# Fitting an antibody Fv to a Lar family restriction alleviation protein

The site on this Lar family restriction alleviation protein posed a mixed chemical problem: a binder had to cover aromatic and aliphatic side chains while accommodating opposite charges on an adjoining helix.

Target sequence: MKPMMNDDGLLECPFCGGISAYKDYCHHRSMHNVACGDCGCGTDEWLYEEGAVKSWNTRNGHLYTADDYKQDAVERANGL

Starting Fv: VH: QVQLQESGPGLVAPSQSLSITCTVSGFSHTPAHVNWVRQPPGKGLEWLGMILNGGDTYYNSALKSRLSISKDNSKSQVFLKMNSLHTDDTARYYCARIETGFKDYWGQGTTVTVSS VL: DIVLTQSPASLSASVGETVTITCRASGNIGIELAWYQQKQGKSPQLLVYYTDLLADGVPSRFSGSGSGTQYSLKINSLQPDDFGSYYCQHLDLISTFGGGTKLEIK

Computed backbone of the complex, before any changes:
């Protein structure tokens, strides 16, 4: 069963299951990460935001993208 | 749209210093890190260094004793300085950055020839 | 600094063929690998970063893959506009480029 993805395109937290993940930027270090708003679990720092997102959205070697969830939304709207 | 343009001296004598200015113009949605890359004639790309949006600098380890990167945010300019030039430093020098959506921007480059 | 070894150094291929270019890192770089294309007389352009994410406007016949120390760029259905040089890059605070691969049309 694929993980839930929130409206920001970030998967549920792999530690606590919460859906409060968010993209963060440290102005002092000029680096990006993704963190869970519930438990504080997060990625390492990345030079570009997309690295942090890819790191967070990869589970068991599989990268989940918004396209993986786009068809589900179409199917729900159409009652399939 | 973001544009980058390098401005440099063209011809420089050995043992002298090189100064190149990268002027960044246009609108940007993301914090920008600016990279310096050079390419000797007929050869590959060589990364020189980077200045982060916050001002921290990183350099190619083989060259770092001769390199200095700085910026002036009020003028949207990034500067490369290289000391103790050698004929092997003859190359096309680029500044470059990556934007949101995996779009990169490069200047056209400026050729620097080190010759006596 | 990470050393990137590209192979082959050059290759010739016909329009319509599929080619694969490889990049080997001297240490584990995870997903931090990018690919650039440089056409004769032009500035480089990003094709792929973070191993397999396509840059804006890059056709899907380009694809990146790899992990650890072994990375590849694949070009399906080679077009006349694809010839030129290709470089891998370790995309980190301290960066390096591979030595390049020149792709010539047969």
């Amino acid at each position: 069963m694929k993980p839930m993805m929130n409206d920001d395109g970030l998967l549920e937290c792999p530690f606590c299951g919460g859906i409060s993940a968010y993209k963060d930027y440290c102005h002092h270090r000029s680096m990006h990460n993704v963190a869970c708003g519930d438990c504080g679990c997060g990625t390492d720092e990345w030079l570009y935001e997309e690295g942090a997102v890819k790191s967070w959205n990869t589970r068991n070697g599989h990268l989940y993208t918004a396209d993986d969830y786009k068809q589900d939304a179409v199917e729900r709207a159409n009652g399939l | 749209q973001v544009q980058l343009q390098e401005s440099g001296p063209g011809l420089v004598a050995p043992s002298q210093s090189l100064s190149i200015t990268c002027t960044v113009s246009g609108f940007s949605h993301t914090p920008a890190h600016v990279n310096w890359v050079r390419q000797p004639p007929g050869k590959g790309l060589e990364w020189l260094g980077m200045i982060l949006n916050g001002g921290d600098t990183y350099y190619n380890s083989a060259l770092k004793s001769r390199l200095s990167i700085s910026k002036d945010n009020s003028k949207s300019q990034v500067f490369l300085k290289m000391n103790s030039l050698h004929t092997d430093d003859t190359a096309r020098y680029y500044c470059a950055r990556i934007e949101t959506g995996f779009k990169d921007y490069w200047g056209q480059g400026t050729t620097v020839t080190v010759s006596s | 600094d990470i050393v990137l070894t590209q192979s082959p150094a050059s290759l010739s291929a016909s329009v319509g063929e599929t080619v694969t270019i490889t990049c080997r890192a001297s240490g584990n770089i995870g997903i931090e690998l990018a690919w650039y294309q440089q056409k004769q007389g032009k500035s480089p352009q990003l094709l792929v970063y973070y191993t397999d994410l396509l840059a804006d406007g890059v056709p899907s016949r380009f694809s990146g893959s790899g992990s650890g120390t072994q990375y590849s760029l694949k070009i399906n259905s080679l077009q006349p506009d694809d010839f030129g040089s290709y470089y891998c890059q370790h995309l980190d605070l301290i960066s390096t480029f591979g030595g390049g691969t020149k792709l010539e049309i047969k």

Structures and outcomes alike were computed, with a model rather than an experiment deciding every verdict. Numbering runs sequentially along each chain; binder residues carry VH or VL, and unprefixed residues belong to the target.

Initially, VH His33 lay against Ser30, Leu47 and Tyr48, while VL Tyr50 spanned Trp46, Tyr48 and the helix residues Glu50 and Gly51. Each round mutated the best design so far, the incumbent, and was judged against it.

## Round 1

VH N53K with VL D92N left predicted binding about the same, so neither was kept. In CDR-H2, VH Lys53 packed against Tyr25, which the asparagine had only grazed, but VH Pro31 lost that ring, perhaps an even trade. VL residue 92 remained marginal to Leu47.

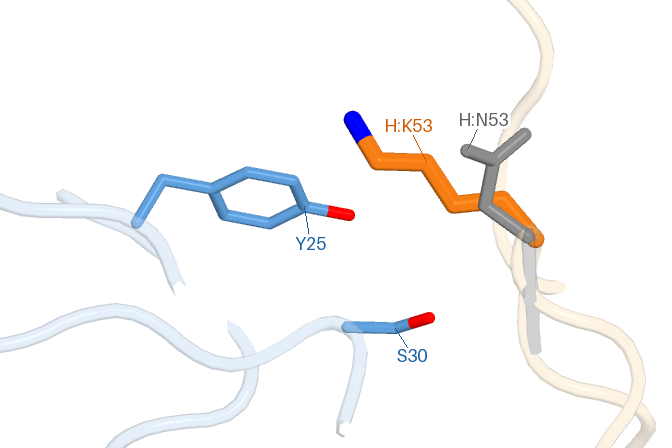
VH N53K near Tyr25 and Ser30, with the old side chain gray, the new orange and target residues blue. Throughout, dashed lines are the polar contacts of just the one model drawn; only those that persist from model to model count as bonds in the text.

## Round 2

VL Y49R and VL L53H were predicted to weaken binding greatly. Framework VL Tyr49 had rested on Glu50, and VL Leu53 on Lys54. The variant could not be placed reliably, so any pairing of arginine with Glu50 remained speculation.

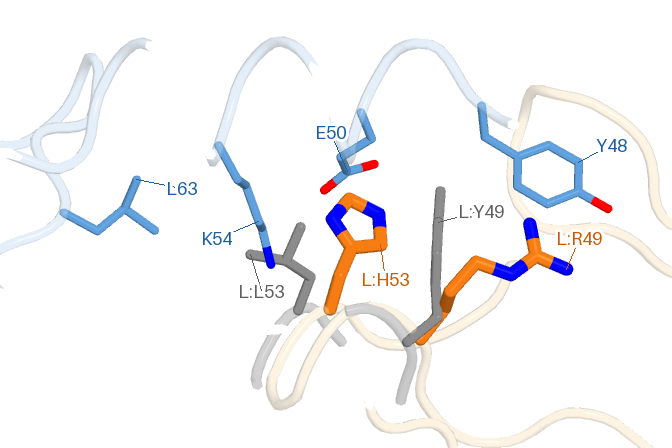
VL Y49R and L53H with Tyr48, Glu50, Lys54 and Leu63.

## Round 3

The variant carrying VH N53F, VL Y49K and VL D92Q was predicted to bind more weakly. VL Lys49 preserved the packing on Glu50 and added a salt bridge, while the other mutations stayed peripheral. The contacts did not explain the decline, although exposed salt bridges often barely repay the cost of displacing water.

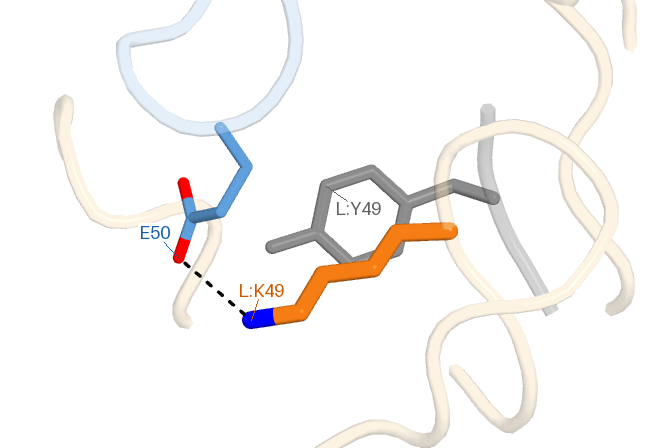
VL Y49K beside Glu50.

## Round 4

VH H33I plus VL Y50N was expected to hurt badly. VH His33 in CDR-H1 had hydrogen-bonded to the Ser30 and Leu47 backbones, which an isoleucine side chain cannot do. VL Tyr50 in CDR-L2 had offered far more surface than asparagine could. No dependable pose emerged to separate these possible costs.

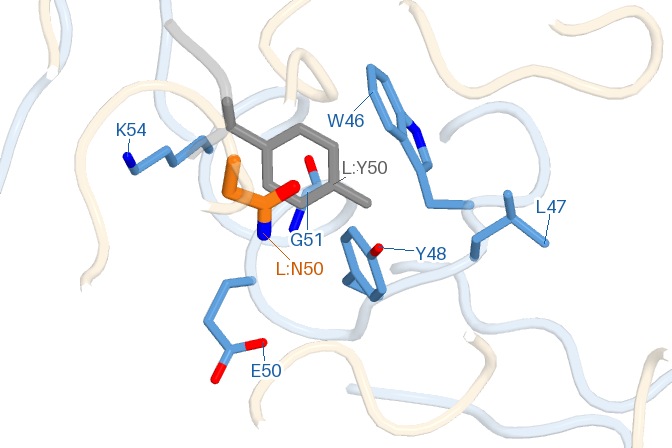
VL Y50N among Trp46, Tyr48, Glu50, Gly51 and Lys54.

## Round 5

With VL Y50R and VL L93E, predicted binding became much weaker. The binding geometry was uncertain, but arginine would have brought positive charge near Lys54 as well as Glu50. In CDR-L3, glutamate would have put a charge by the nonpolar Met31 and Leu47, which VL Leu93 had brushed.

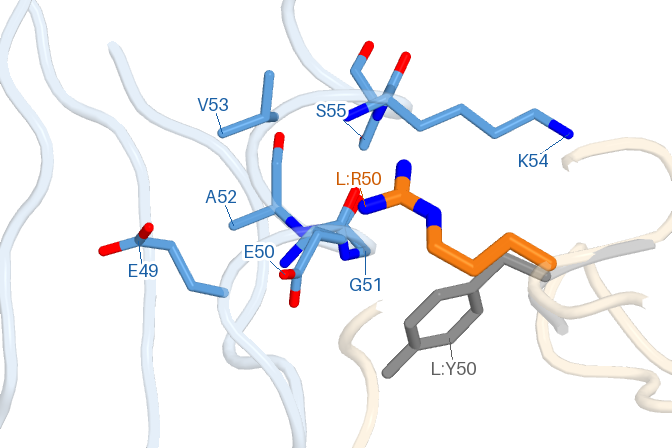
VL Y50R laid onto the earlier design's pose, near Glu50, Gly51 and Lys54.

## Round 6

VL D52W and VL L91I were expected to hurt. Tryptophan replaced the VL Asp52 salt bridge to Lys54 with packing, and VL Ile91 lost leucine's contact with Tyr48. The binder shifted, gaining polar contacts from CDR-H2 to Arg29 and Ser30, while VH His33 let go of Tyr48 and the Leu47 backbone. The gains apparently did not cover the losses.

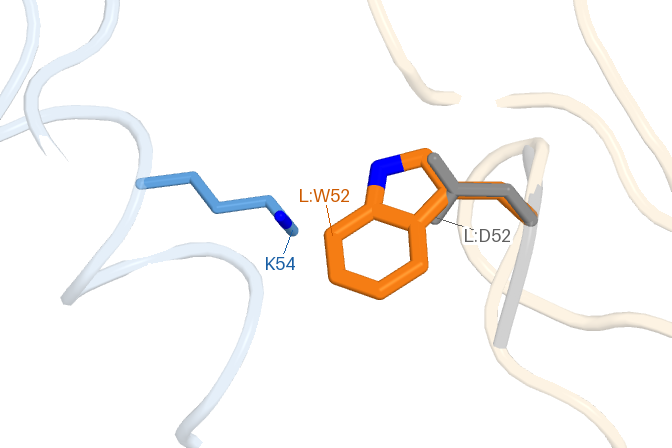
VL D52W beside Lys54, with the old binder laid onto the new pose.

## Round 7

Combining VH N53A, VH F102R and VL Y50V gave weaker predicted binding. The rings of VH Phe102 in CDR-H3 and VL Tyr50 had both lain against Glu50. Removing them together may have left the helix poorly supported, though the modelled placement was too uncertain to tell.

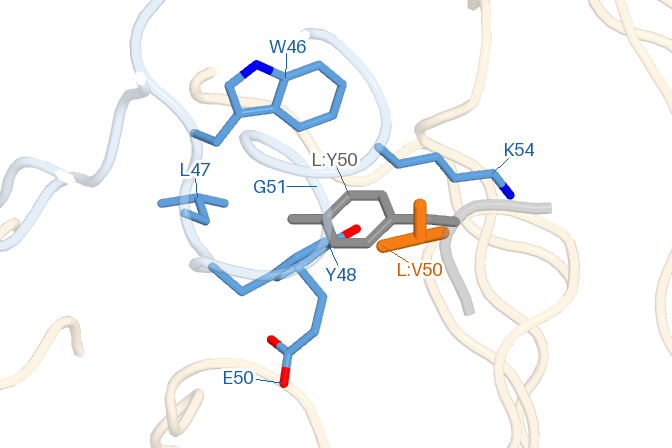
VL Y50V with Trp46, Tyr48, Glu50, Gly51 and Lys54.

## Round 8

For VH H33W, M50L and L52F, the prediction was far weaker binding. The original residues had fitted against Ser30, Leu47 and Tyr48. Larger rings could have crowded this patch, but no credible complex was available to confirm it.

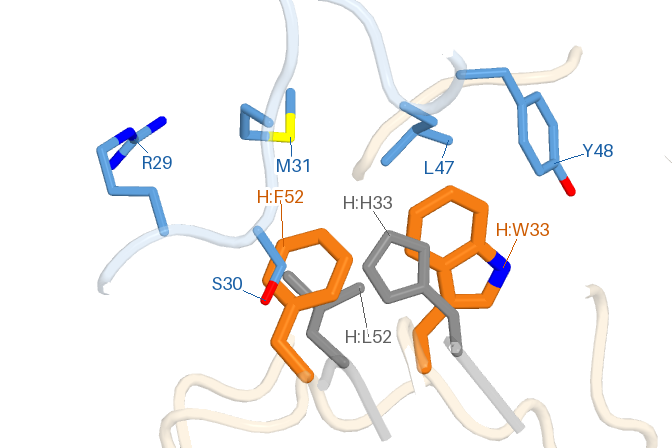
VH H33W and L52F near Ser30, Leu47 and Tyr48.

## Round 9

VH N53R with VL L93Y was predicted to bind more weakly. Both positions went from glancing to firmer contact: VH Arg53 packed and hydrogen-bonded with Tyr25, and VL Tyr93 met Leu47. As in round 1, VH Pro31 lost Tyr25. Extra contacts at the rim did not guarantee improvement.

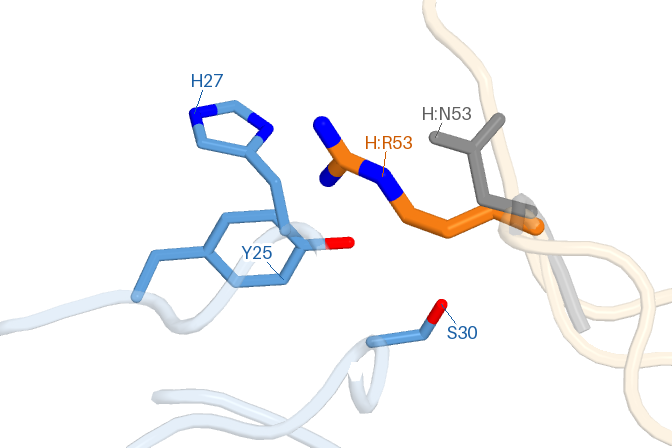
VH N53R beside Tyr25, His27 and Ser30.

## Round 10

Together, VL I31K, D52P and L91F were expected to hurt severely, and the pose became unreliable. VL Ile31 in CDR-L1 had covered Trp46 and Lys54, and VL Leu91 had touched Tyr48. Adding a lysine near Lys54 while removing its acidic partner plausibly created repulsion.

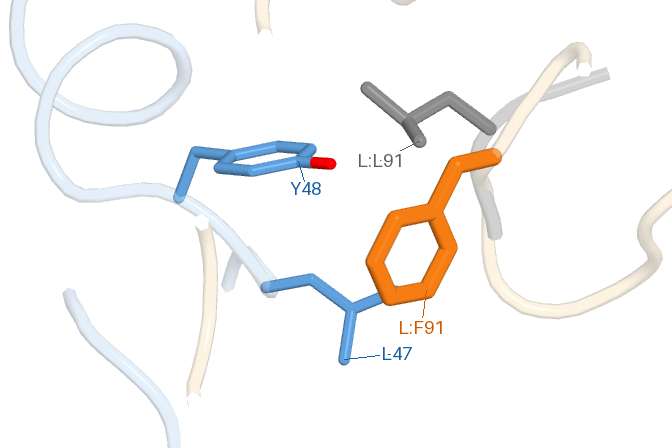
VL L91F near Leu47 and Tyr48.

## Round 11

Predicted binding weakened with VH F102P and VL L91M. Methionine maintained the contact with Tyr48, but proline scarcely reached Glu50, and VL Tyr50 lost its hydrogen bond to the Tyr48 backbone. As in round 7, losing the ring at VH 102 was a possible cause.

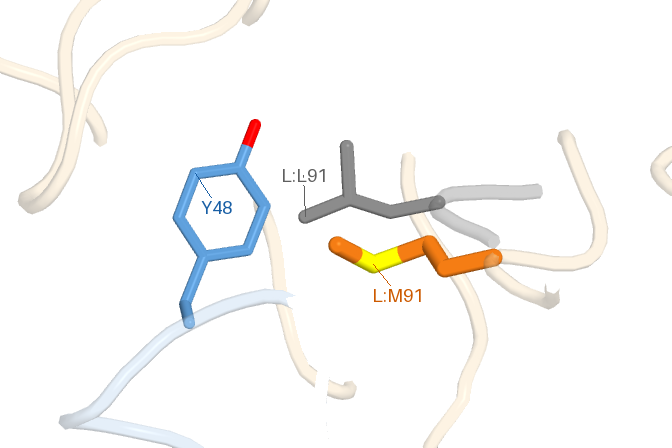
VL L91M against Tyr48.

## Round 12

The VL E32S and Y50D variant was predicted to bind much more weakly. VL Glu32 had only skimmed Trp46, whereas VL Tyr50 had been central. A short carboxylate there might have sacrificed packing and repelled Glu50, though no trustworthy pose showed this.

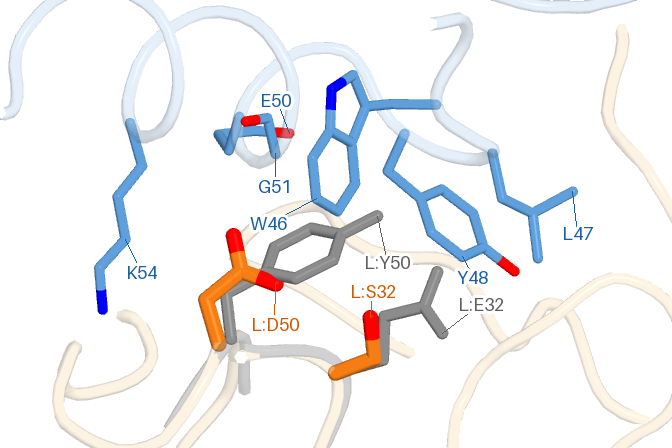
VL Y50D and E32S laid onto the earlier design's pose, near Trp46, Tyr48 and Glu50.

## Round 13

VH H33L, G54D and D56E were expected to hurt. Both new acids formed salt bridges with Arg29. However, VH Leu33 lacked histidine's hydrogen bonds and close packing, VH Asp54 lost glycine's backbone bond to Ser30, and VH Pro31 left Tyr25. Engaging Arg29 seemed insufficient compensation.

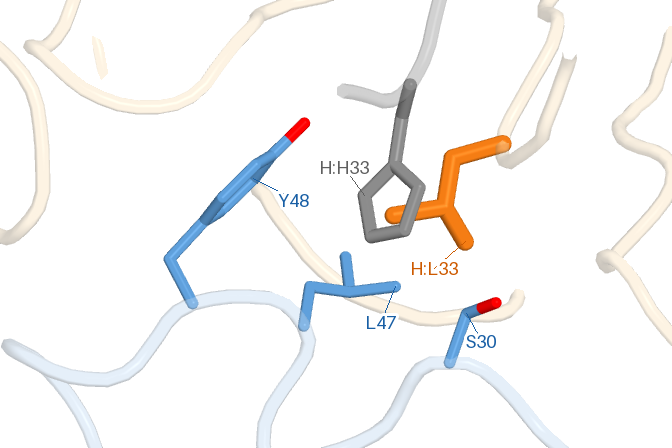
VH H33L with Ser30, Leu47 and Tyr48.

## Round 14

VH H33N with VH Y58H was predicted to bind more tightly, and both entered the incumbent. The contacts offered no explanation: VH Asn33 gave up histidine's hydrogen bonds and merely grazed Leu47, while VH residue 58 had no persistent contact before or after. A small polar side chain may simply have been easier to accommodate at VH 33.

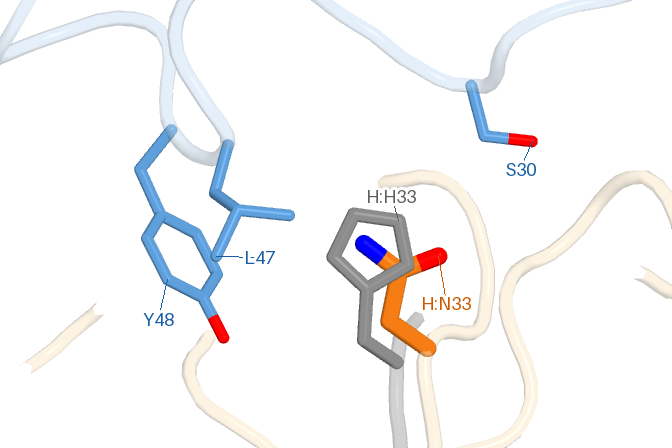
VH H33N near Ser30, Leu47 and Tyr48.

## Round 15

VH G101Y and VL Y50F brought a large predicted weakening, with no convincing pose. VH Gly101 had bonded to Glu50 through its backbone, where a bulky ring might not fit. Phenylalanine also lacked the hydroxyl with which VL Tyr50 presumably bonded to the Tyr48 backbone. Either change could have mattered.

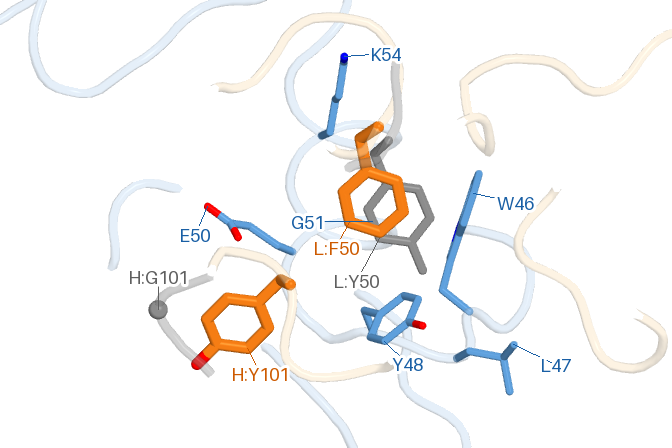
VH G101Y and VL Y50F around Trp46, Tyr48, Glu50 and Lys54.

## Round 16

VH V34D and N53E were expected to help, and both were carried forward. VH residue 34 still made no steady target contact, and VH Glu53 remained at the fringe of Tyr25 and Ser30. Elsewhere, VH Asn33 gained a hydrogen bond to Tyr48, while VL Leu53 lost Lys54. The benefit may have been indirect, through a repositioned CDR-H1.

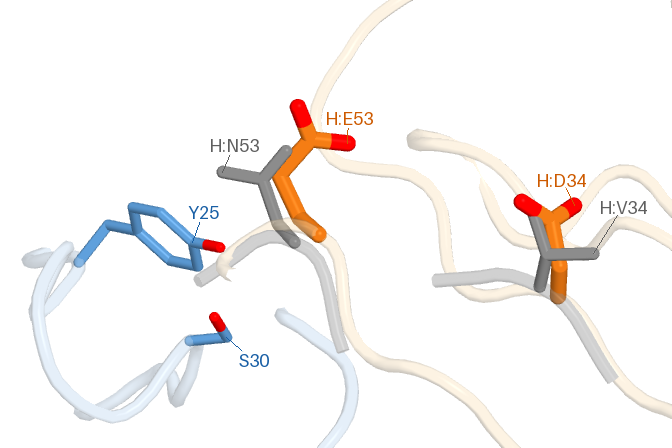
VH N53E and V34D, with Tyr25 and Ser30.

## Round 17

With VH F102Y, VL Y50L and VL T51E, the Fv was predicted to bind more tightly, and all were retained. VH Tyr102 kept a ring against Tyr48 and Glu50. VL Leu50 gave up Trp46 and Tyr48 but packed along Glu50, Gly51 and Lys54, preserving the backbone bond to Lys54. VL Glu51, like the threonine before it, only skirted Lys54, and VL Leu91 lost Tyr48. Leucine may have suited the helix surface, but no mutation could be credited alone.

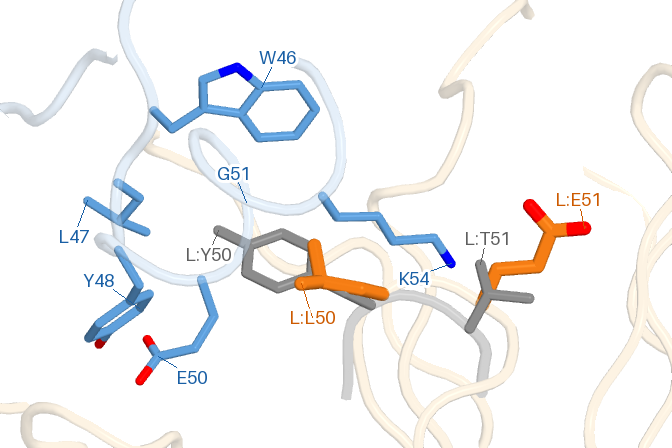
VL Y50L and T51E with Trp46, Tyr48, Glu50, Gly51 and Lys54.

## The final design

Round 17 gave the overall best design, with a confidently modelled interface and much tighter predicted binding than the start. It carried VH H33N, V34D, N53E, Y58H and F102Y, plus VL Y50L and T51E.

Final Fv: VH: QVQLQESGPGLVAPSQSLSITCTVSGFSHTPANDNWVRQPPGKGLEWLGMILEGGDTHYNSALKSRLSISKDNSKSQVFLKMNSLHTDDTARYYCARIETGYKDYWGQGTTVTVSS VL: DIVLTQSPASLSASVGETVTITCRASGNIGIELAWYQQKQGKSPQLLVYLEDLLADGVPSRFSGSGSGTQYSLKINSLQPDDFGSYYCQHLDLISTFGGGTKLEIK

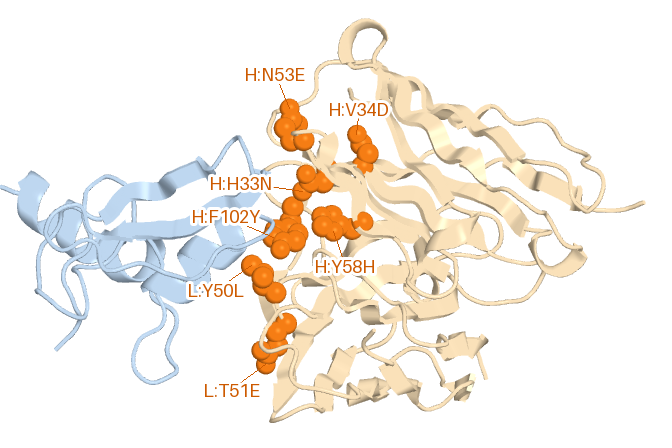
The final complex, with the target pale blue, the binder pale orange and side chains differing from the start as orange spheres.

## What this target wants

Because mutations always came in groups, preferences at single positions remain inferences.

Around Tyr48, the predictions favored a small polar side chain at VH 33, with nonpolar support from VH Ile98 and an aromatic ring at VH 102 that also covered Glu50. Along the helix, they favored leucine or tyrosine at VL 50, backbone bonding from VH Gly101 to Glu50, and an acid at VL 52 facing Lys54. VL Ile31 covered Trp46, VH Met50 covered Leu47, and VH Pro31, Leu52 and Gly54 held the strands at Tyr25 and Ser30.

The predictions disfavored designs with hydrophobic or bulky replacements at VH 33, charged or small residues at VL 50, positive charge at VL 31 or 49, or substitutions at the interface glycines. New salt bridges to Arg29 or Glu50 never came with an improvement, so preserving close packing and backbone hydrogen bonds looked the better priority.